Target, uncharacterized protein 029R from Invertebrate iridescent virus 6: MVERLGIAVEDRSPKLRKQAIRERFVLFKKNTERVEKYEYYAIRGQSIYINGRLSKLQSERYPKMIILLDIFCQPNPRNLFLRFKERIDGKSEWENNFTYAGNNIGCTKEMESDMIRIFNELDDEKRDV

Starting nanobody binder, numbered sequentially: QVQLVETGGGLVQPGGSLRLSCTASGFSIGDNFMHWVRQAPGKGLEWLSSIYAYLNQISYADSVKGRFTISRDNAKNTLYLQMNSLQPDDTAVYFCARGRTANVGTGTHYWGQGTQVTVSS

Computed backbone of the complex, before any changes:
Amino acid sequence: MVERLGIAVEDRSPKLRKQAIRERFVLFKKNTERVEKYEYYAIRGQSIYINGRLSKLQSERYPKMIILLDIFCQPNPRNLFLRFKERIDGKSEWENNFTYAGNNIGCTKEMESDMIRIFNELDDEKRDV
Amino acid sequence: QVQLVETGGGLVQPGGSLRLSCTASGFSIGDNFMHWVRQAPGKGLEWLSSIYAYLNQISYADSVKGRFTISRDNAKNTLYLQMNSLQPDDTAVYFCARGRTANVGTGTHYWGQGTQVTVSS
């Protein structure tokens, strides 16, 4: 039986190991001196690699970047950015307000708060605590 | 499990200083947004300061800018709030919080128990 694993299960907490390999989603505003077509950027990957990628992006491309979201995603066959696009698709109040190219996102400044809220709602739907 | 524990509150005279600490376990404070928030007696929550430590992205509410300083020690996994020039209206329970957004709000999921700060002669 697995009662002997009680201490070992506590020592190997799924939350601690799960956090290290969890997909992490980071959304940032580029804040370039010239307005770009896509002002926002989404980056995802295993949590243990994200900080290095952010540091490199800041030093090499976007020195004035501002992080807007940093999410530890639930395991899900459909990643958070795909779910965002699906939630927007077909909604007339939103479908013409967001544009995409790869990981780039364009929207009006007025839609920034809605974008953030929608990502948070999607994350809340299957939160892993 | 995720846990946040605030310490360092107490009674202080007007004009005095305190340093609050928030020790985190179950996650790294370098990988998330961390916030300081307070609640004065009979009032709602008031956001004070936030940090995204890895990129040193820091913000303050106008009411505390210049008097309060947020900082962290990643090796101790501890967030700090240095509070200077304290006045009676700074009396409140002070909370640290962890969230997934730059602003404390719908994305803030973990809160400490709070530490009482009382500024009184």
């Amino acid at each position: 039986m697995v009662e002997r694993l009680g201490i070992a299960v506590e020592d190997r907490s799924p939350k601690l190991r799960k956090q290290a390999i969890r997909e992490r989603f980071v959304l940032f505003k580029k804040n370039t001196e010239r307005v770009e077509k896509y002002e926002y950027y989404a980056i995802r990957g295993q949590s243990i690699y994200i900080n290095g990628r952010l540091s490199k992006l800041q030093s090499e491309r976007y020195p004035k970047m501002i992080i807007l979201l940093d999410i530890f995603c639930q395991p899900n066959p459909r990643n958070l950015f795909l779910r965002f696009k699906e939630r927007i698709d077909g909604k007339s109040e939103w479908e013409n307000n967001f544009t995409y190219a790869g990981n780039n996102i364009g929207c009006t400044k007025e839609m920034e708060s809605d974008m953030i809220r929608i990502f948070n709602e999607l994350d809340d739907e299957k939160r892993d605590v | 499990q995720v846990q946040l524990v605030e310490t360092g509150g107490g009674l202080v005279q007007p004009g005095g200083s305190l340093r609050l600490s928030c020790t985190a376990s179950g996650f790294s404070i370098g990988d998330n947004f961390m916030h300081w928030v307070r609640q004065a007696p009979g009032k709602g929550l008031e956001w004070l300061s936030s940090i995204y430590a890895y990129l040193n992205q820091i913000s303050y509410a106008d009411s505390v800018k210049g008097r309060f300083t947020i900082s962290r020690d990643n090796a101790k996994n501890t967030l700090y709030l240095q509070m200077n020039s304290l006045q009676p209206d700074d009396t409140a329970v002070y909370f640290c919080a962890r969230g997934r957004t730059a602003n404390v709000g719908t994305g803030t999921h973990y809160w400490g128990q709070g530490t009482q700060v009382t500024v009184s002669s």

All structures and effects on binding described here are computed predictions, not measurements.

## Mutant 1

The pair p.Asn32Tyr and p.Tyr54Pro is predicted to be highly favorable for binding. In CDR1, Asn32 only grazes the target, whereas Tyr32 rests against target Phe72 and hydrogen-bonds to target Gln19. In CDR2, Pro54 retains packing on target Asn51 but gives up a hydrogen bond to its backbone and contact with target Ser55. Added aromatic packing or a stiffer loop could explain the gain, but neither mutation is tested alone. Both enter the incumbent, the best design so far.

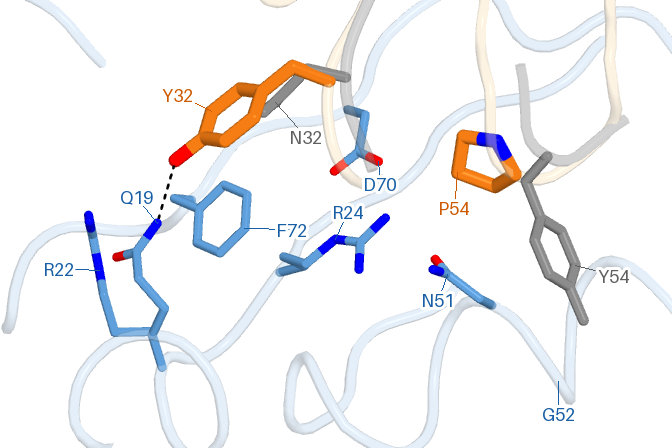
Mutations p.Asn32Tyr and p.Tyr54Pro near target Gln19, Asn51 and Phe72, with old side chains gray, new ones orange and target residues blue. Each close-up shows one of several predicted models, with close polar atoms joined by dashes; the text counts only contacts that most of the models share.

## Mutant 2

Following p.Gln57Leu, the complex shows impaired predicted binding. Gln57 in CDR2 lies against target strand residues Ile66 and Ile67 and hydrogen-bonds to the latter's backbone. Leucine cannot form that bond and makes only glancing contact, while binder Phe33 loses its packing on target Leu68 and Leu69. The amide appears to anchor the loop to this otherwise hydrophobic strand. The incumbent stays.

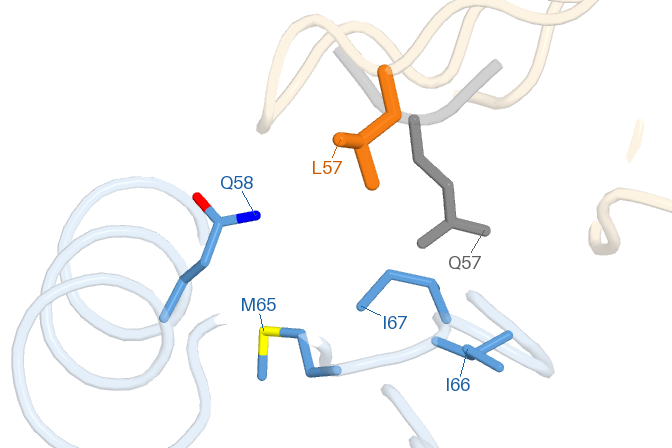
Mutation p.Gln57Leu beside target Gln58, Ile66 and Ile67.

## Mutant 3

The p.Tyr52Phe, p.Gln57Val and p.Arg100Asn variant is expected to lose much of the incumbent's affinity. Binder Tyr52 originally hydrogen-bonds to target Asp70, and Arg100 in CDR3 forms salt bridges with target Asp123 and Asp124. The mutations remove the hydroxyl, the positive charge and the Gln57 amide together. The mutant cannot be placed reliably on the target, so its contacts are unknown, and it is discarded.

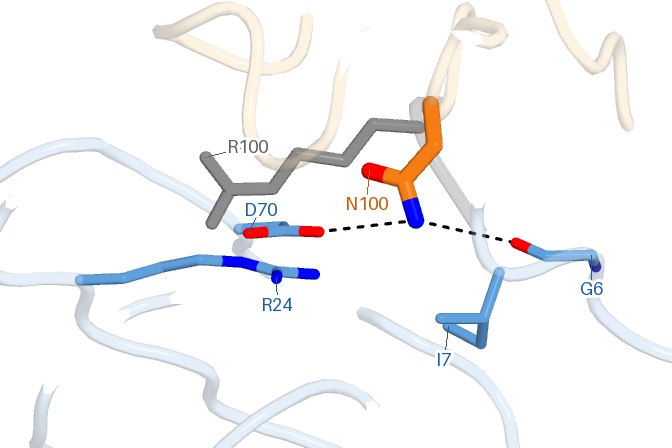
Mutation p.Arg100Asn, with the old binder laid onto the new pose, and target Gly6, Ile7, Arg24 and Asp70.

## Mutant 4

Mutation p.Gly107His has essentially no predicted effect on binding. Where the CDR3 glycine barely reaches target Asn120, histidine packs against target Asn120 and Glu121 and hydrogen-bonds to target Asp124. Binder Arg100 loses some of its hold on the same helix, possibly offsetting the gain. The incumbent keeps Gly107.

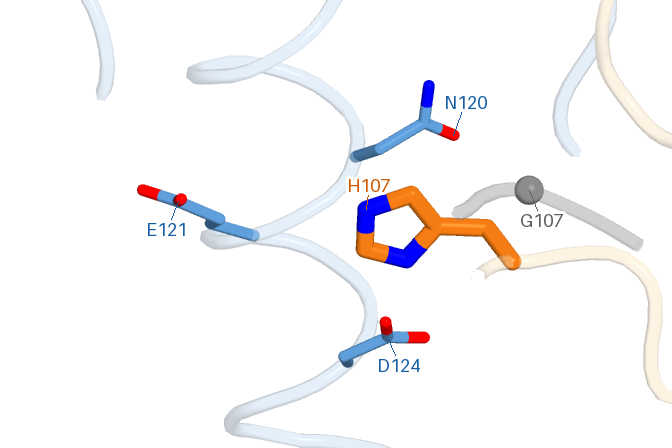
Mutation p.Gly107His beside target Asn120, Glu121 and Asp124.

## Mutant 5

Following p.Tyr32Trp and p.Gln57Val, modelled binding is impaired. Binder Trp32 still meets target Phe72 but lacks the hydrogen bond to target Gln19, and binder Val57 makes no stable contact. Binder Phe33 again separates from target Leu68 and Leu69. The resemblance to mutant 2 suggests a cost at position 57, although tryptophan may contribute. Neither mutation is kept.

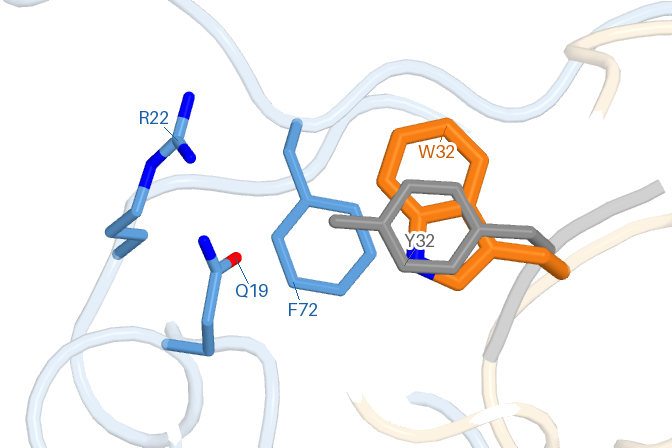
Mutation p.Tyr32Trp near target Gln19, Arg22 and Phe72.

## Mutant 6

The p.Leu55Val, p.Asn103Tyr and p.Thr106Ile variant is predicted to gain slightly in affinity. Val55 in CDR2 trades contact with target Met65 for packing on target Gln58, to which its backbone also hydrogen-bonds. In CDR3, two largely idle positions engage a target helix: Tyr103 hydrogen-bonds to target Glu112 and covers target Ile116, while Ile106 lies against target Arg117 and Asn120. The larger nonpolar surfaces may suit this helix face. All three mutations enter the incumbent.

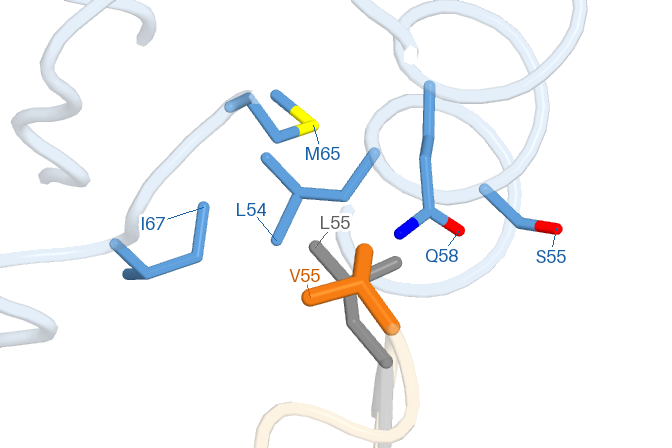
Mutation p.Leu55Val among target Leu54, Gln58, Met65 and Ile67.

## Mutant 7

Together, p.Pro54Val, p.Val55Leu and p.Ala102Pro are computed to be unfavorable. Binder Val54 adds contact with target Leu54, but binder Leu55 loses the bond to target Gln58. Pro102 in CDR3, having no amide hydrogen, loses alanine's backbone pairing with target Leu68. These missing bonds plausibly outweigh the added packing, and the incumbent stands.

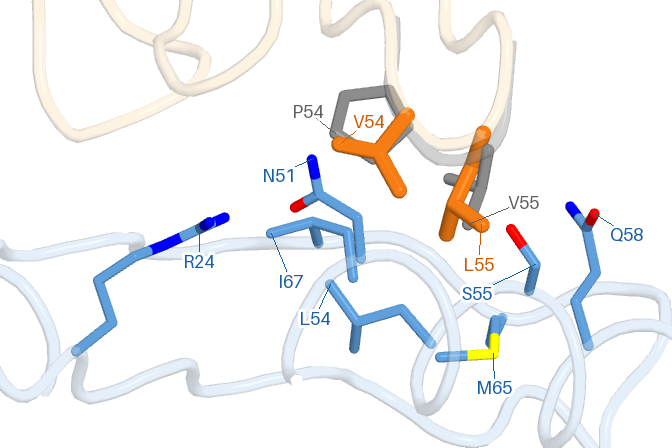
Mutations p.Pro54Val and p.Val55Leu near target Asn51, Leu54, Gln58 and Ile67.

## Mutant 8

Following p.Asp31Ser, predicted binding is about unchanged. This CDR1 position keeps its contact with target Phe72 but loses a salt bridge to target Arg24 and a hydrogen bond to target Asn51. The backbone of binder Gly30 bonds to that asparagine instead, which may compensate. The incumbent retains Asp31.

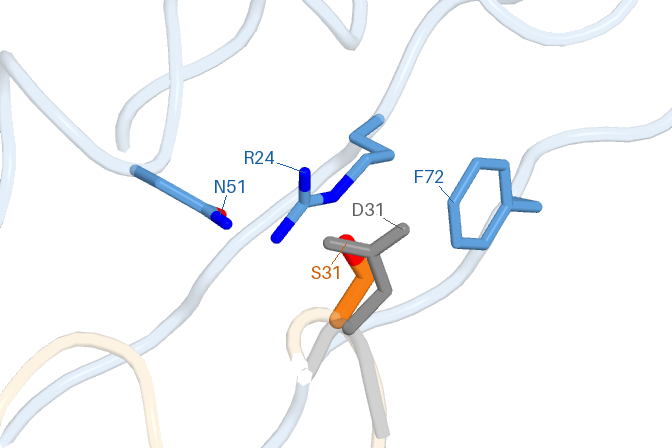
Mutation p.Asp31Ser beside target Arg24, Asn51 and Phe72.

## Mutant 9

The p.Val55Ala, p.Gln57Trp and p.His109Gln variant is expected to lose affinity sharply. Alanine shortens a side chain that packed against target Leu54, Gln58 and Ile67, and tryptophan replaces the strand-binding amide with a bulky ring. Binder His109 only brushed target Asp124, so the CDR2 mutations seem the likelier cause, but no dependable pose is available to check this. None is kept.

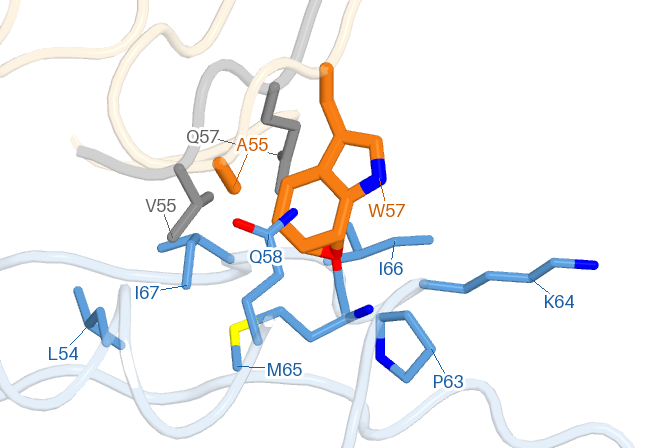
Mutations p.Val55Ala and p.Gln57Trp with target Leu54, Gln58, Ile66 and Ile67.

## Mutant 10

Mutation p.His109Trp is predicted to be roughly neutral. The CDR3 histidine has only marginal contact with target Asp124, and tryptophan finds no lasting partner, suggesting a peripheral position. Extra packing by binder Tyr103 and Ile106 brings no evident benefit. The incumbent remains.

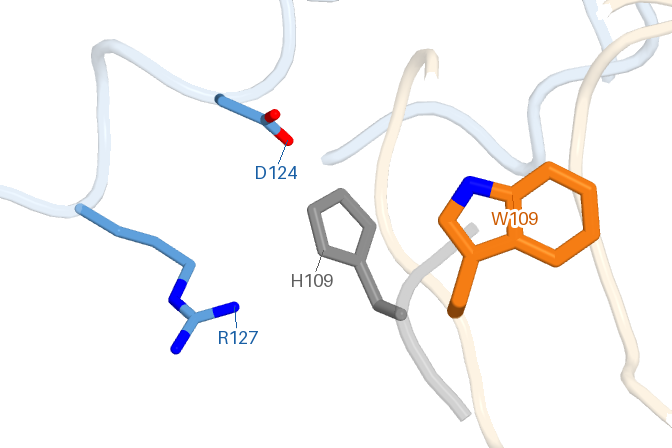
Mutation p.His109Trp near target Asp124 and Arg127.

## Mutant 11

Following p.Ala102Val, the complex shows slightly improved predicted binding. Unlike proline, valine preserves both backbone pairing and packing with target Leu68, and binder Ile106 gains contact with target Ile116. A β-branched residue favors an extended backbone, which may steady CDR3 along the target strand. Val102 joins the incumbent.

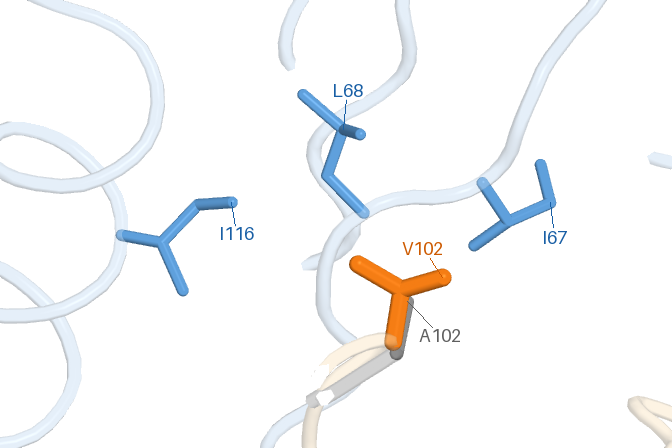
Mutation p.Ala102Val beside target Ile67, Leu68 and Ile116.

## Mutant 12

The p.Phe33Tyr and p.Tyr110Met variant is predicted to lose affinity. Phe33 in CDR1 spans target Ile67, Leu68 and Leu69, whereas tyrosine contacts only the first and hydrogen-bonds to its backbone. Binder position 110 makes no stable contact in either form. Reduced hydrophobic packing is a plausible cause, though binder Arg100 also loses its bond to the target Asn120 backbone. Both mutations are dropped.

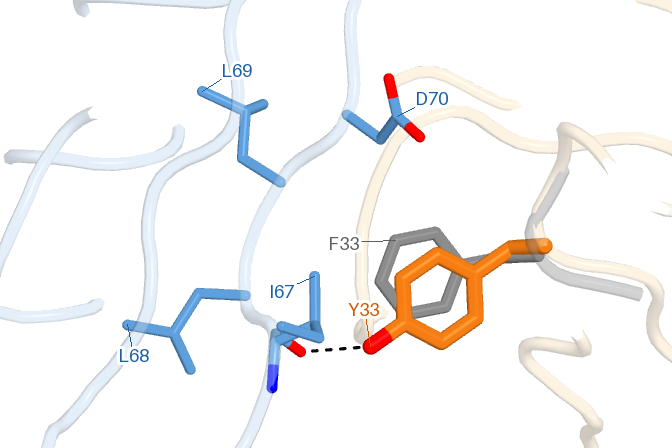
Mutation p.Phe33Tyr along target Ile67, Leu68, Leu69 and Asp70.

## Mutant 13

The pair p.Val55Leu and p.Tyr103Asp has no appreciable computed effect. Binder Leu55 reaches target Met65 but loses the bond to target Gln58, and binder Asp103 gives up tyrosine's contacts with target Glu112, Ser113 and Ile116. Binder Gln1 newly engages target Lys15, but the contacts do not clearly explain the tolerance. The incumbent is unchanged.

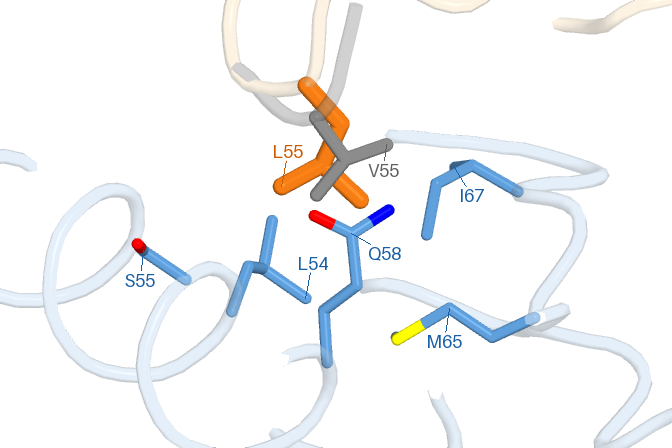
Mutation p.Val55Leu among target Leu54, Gln58, Met65 and Ile67.

## Mutant 14

Following p.Gln57Ile and p.Tyr103Asn, modelled binding is severely impaired. Binder Ile57 loses the bond to the target Ile67 backbone, and binder Asn103 disengages from the helix. Binder Phe33 again loses target Leu68 and Leu69, and the salt bridge to target Arg24 breaks. Since mutant 13 tolerates losing Tyr103, position 57 is the stronger suspect. The incumbent stays.

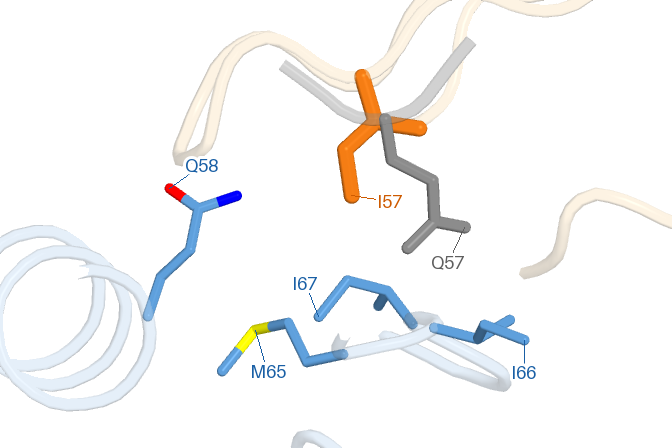
Mutation p.Gln57Ile beside target Gln58, Met65, Ile66 and Ile67.

## Mutant 15

The p.Val55Leu variant is expected to lose a little affinity. Leucine again adds contact with target Met65 at the expense of the bond to target Gln58, while binder Asp31 loses its polar links to target Arg24 and Asn51. This isolated comparison suggests that the more compact valine seats CDR2 slightly better. The incumbent keeps Val55.

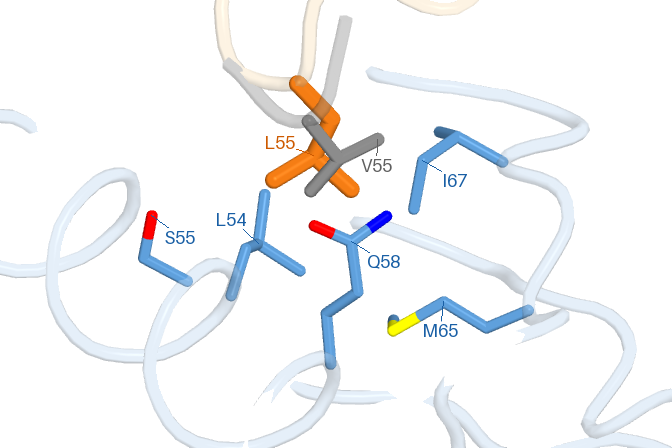
Mutation p.Val55Leu near target Leu54, Gln58, Met65 and Ile67.

## Mutant 16

Combining p.Asp31Ser and p.Tyr103Asp is predicted to have little effect. Binder Ser31 loses the links to target Arg24 and Asn51, and binder Asp103 leaves the helix around target Ile116. As in mutant 8, the backbone of binder Gly30 bonds to target Asn51, perhaps compensating. Both original side chains appear dispensable here, but the incumbent retains them.

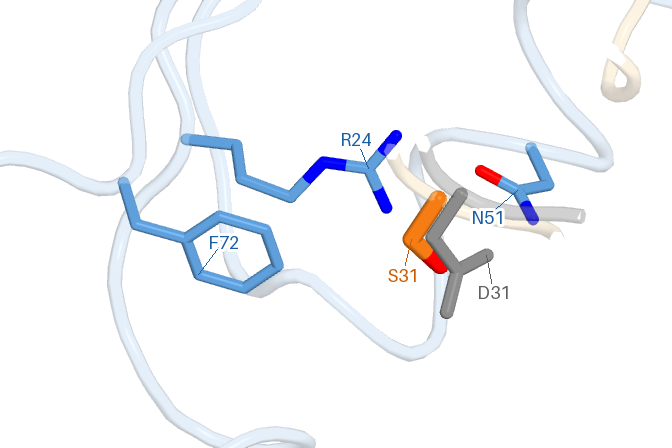
Mutation p.Asp31Ser near target Arg24, Asn51 and Phe72.

## Mutant 17

Following p.Asp31Ser and p.Val55Leu, predicted binding is greatly impaired. These positions lose their bonds to target Arg24, Asn51 and Gln58, and the pose shifts. Binder Tyr32 parts from target Phe72, binder Tyr52 from target Leu54, and binder Ile106 from target Ile116. Separately the mutations cost little or nothing, so each original residue may hold the pose when the other is replaced. Neither mutation is adopted.

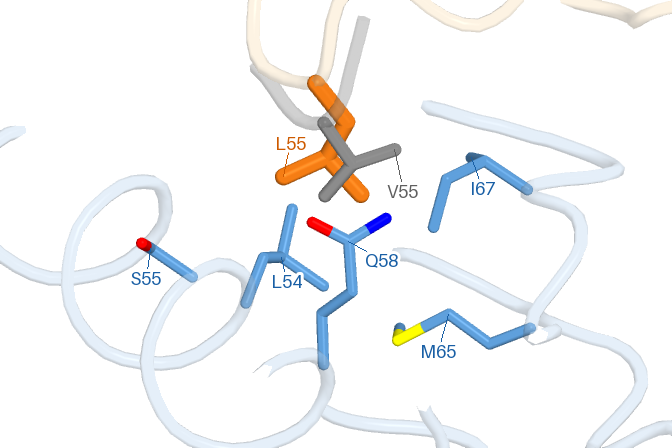
Mutation p.Val55Leu with target Leu54, Gln58 and Ile67.

## Final design

Mutant 11 is the best design overall, with far better predicted binding than the start and a confidently modelled interface. It carries p.Asn32Tyr, p.Tyr54Pro, p.Leu55Val, p.Ala102Val, p.Asn103Tyr and p.Thr106Ile.

Final sequence: QVQLVETGGGLVQPGGSLRLSCTASGFSIGDYFMHWVRQAPGKGLEWLSSIYAPVNQISYADSVKGRFTISRDNAKNTLYLQMNSLQPDDTAVYFCARGRTVYVGIGTHYWGQGTQVTVSS

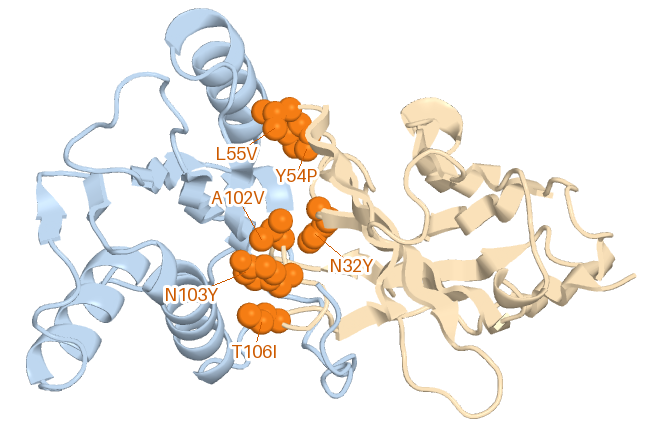
The final complex, with the target pale blue, the binder pale orange and side chains that differ from the start as orange spheres.

## What the target wants

The predictions favor a binder that combines backbone hydrogen bonds with hydrophobic packing along the target strand from Ile66 to Phe72. On the binder, this means glutamine at 57, phenylalanine at 33 and a residue at 102 that can pair backbones, with valine slightly ahead of alanine. Tyr32 and Pro54 are favored as a pair, and valine is modestly preferred to leucine at 55.

Binder Tyr52 and Arg100 supply a hydroxyl and a positive charge to target aspartates, although neither is tested alone. Binder Tyr103 and Ile106 extend the interface onto the helix around target Ile116, but the tyrosine appears replaceable, and larger side chains at binder positions 107 and 109 bring no predicted gain.

The predictions most consistently disfavor hydrophobic replacements for binder Gln57, since every mutant carrying one fares worse. Tyrosine at 33 and proline at 102 are also suspect, though seen only alongside other mutations. Serine at 31 with leucine at 55 is best avoided, even though each is largely tolerated alone.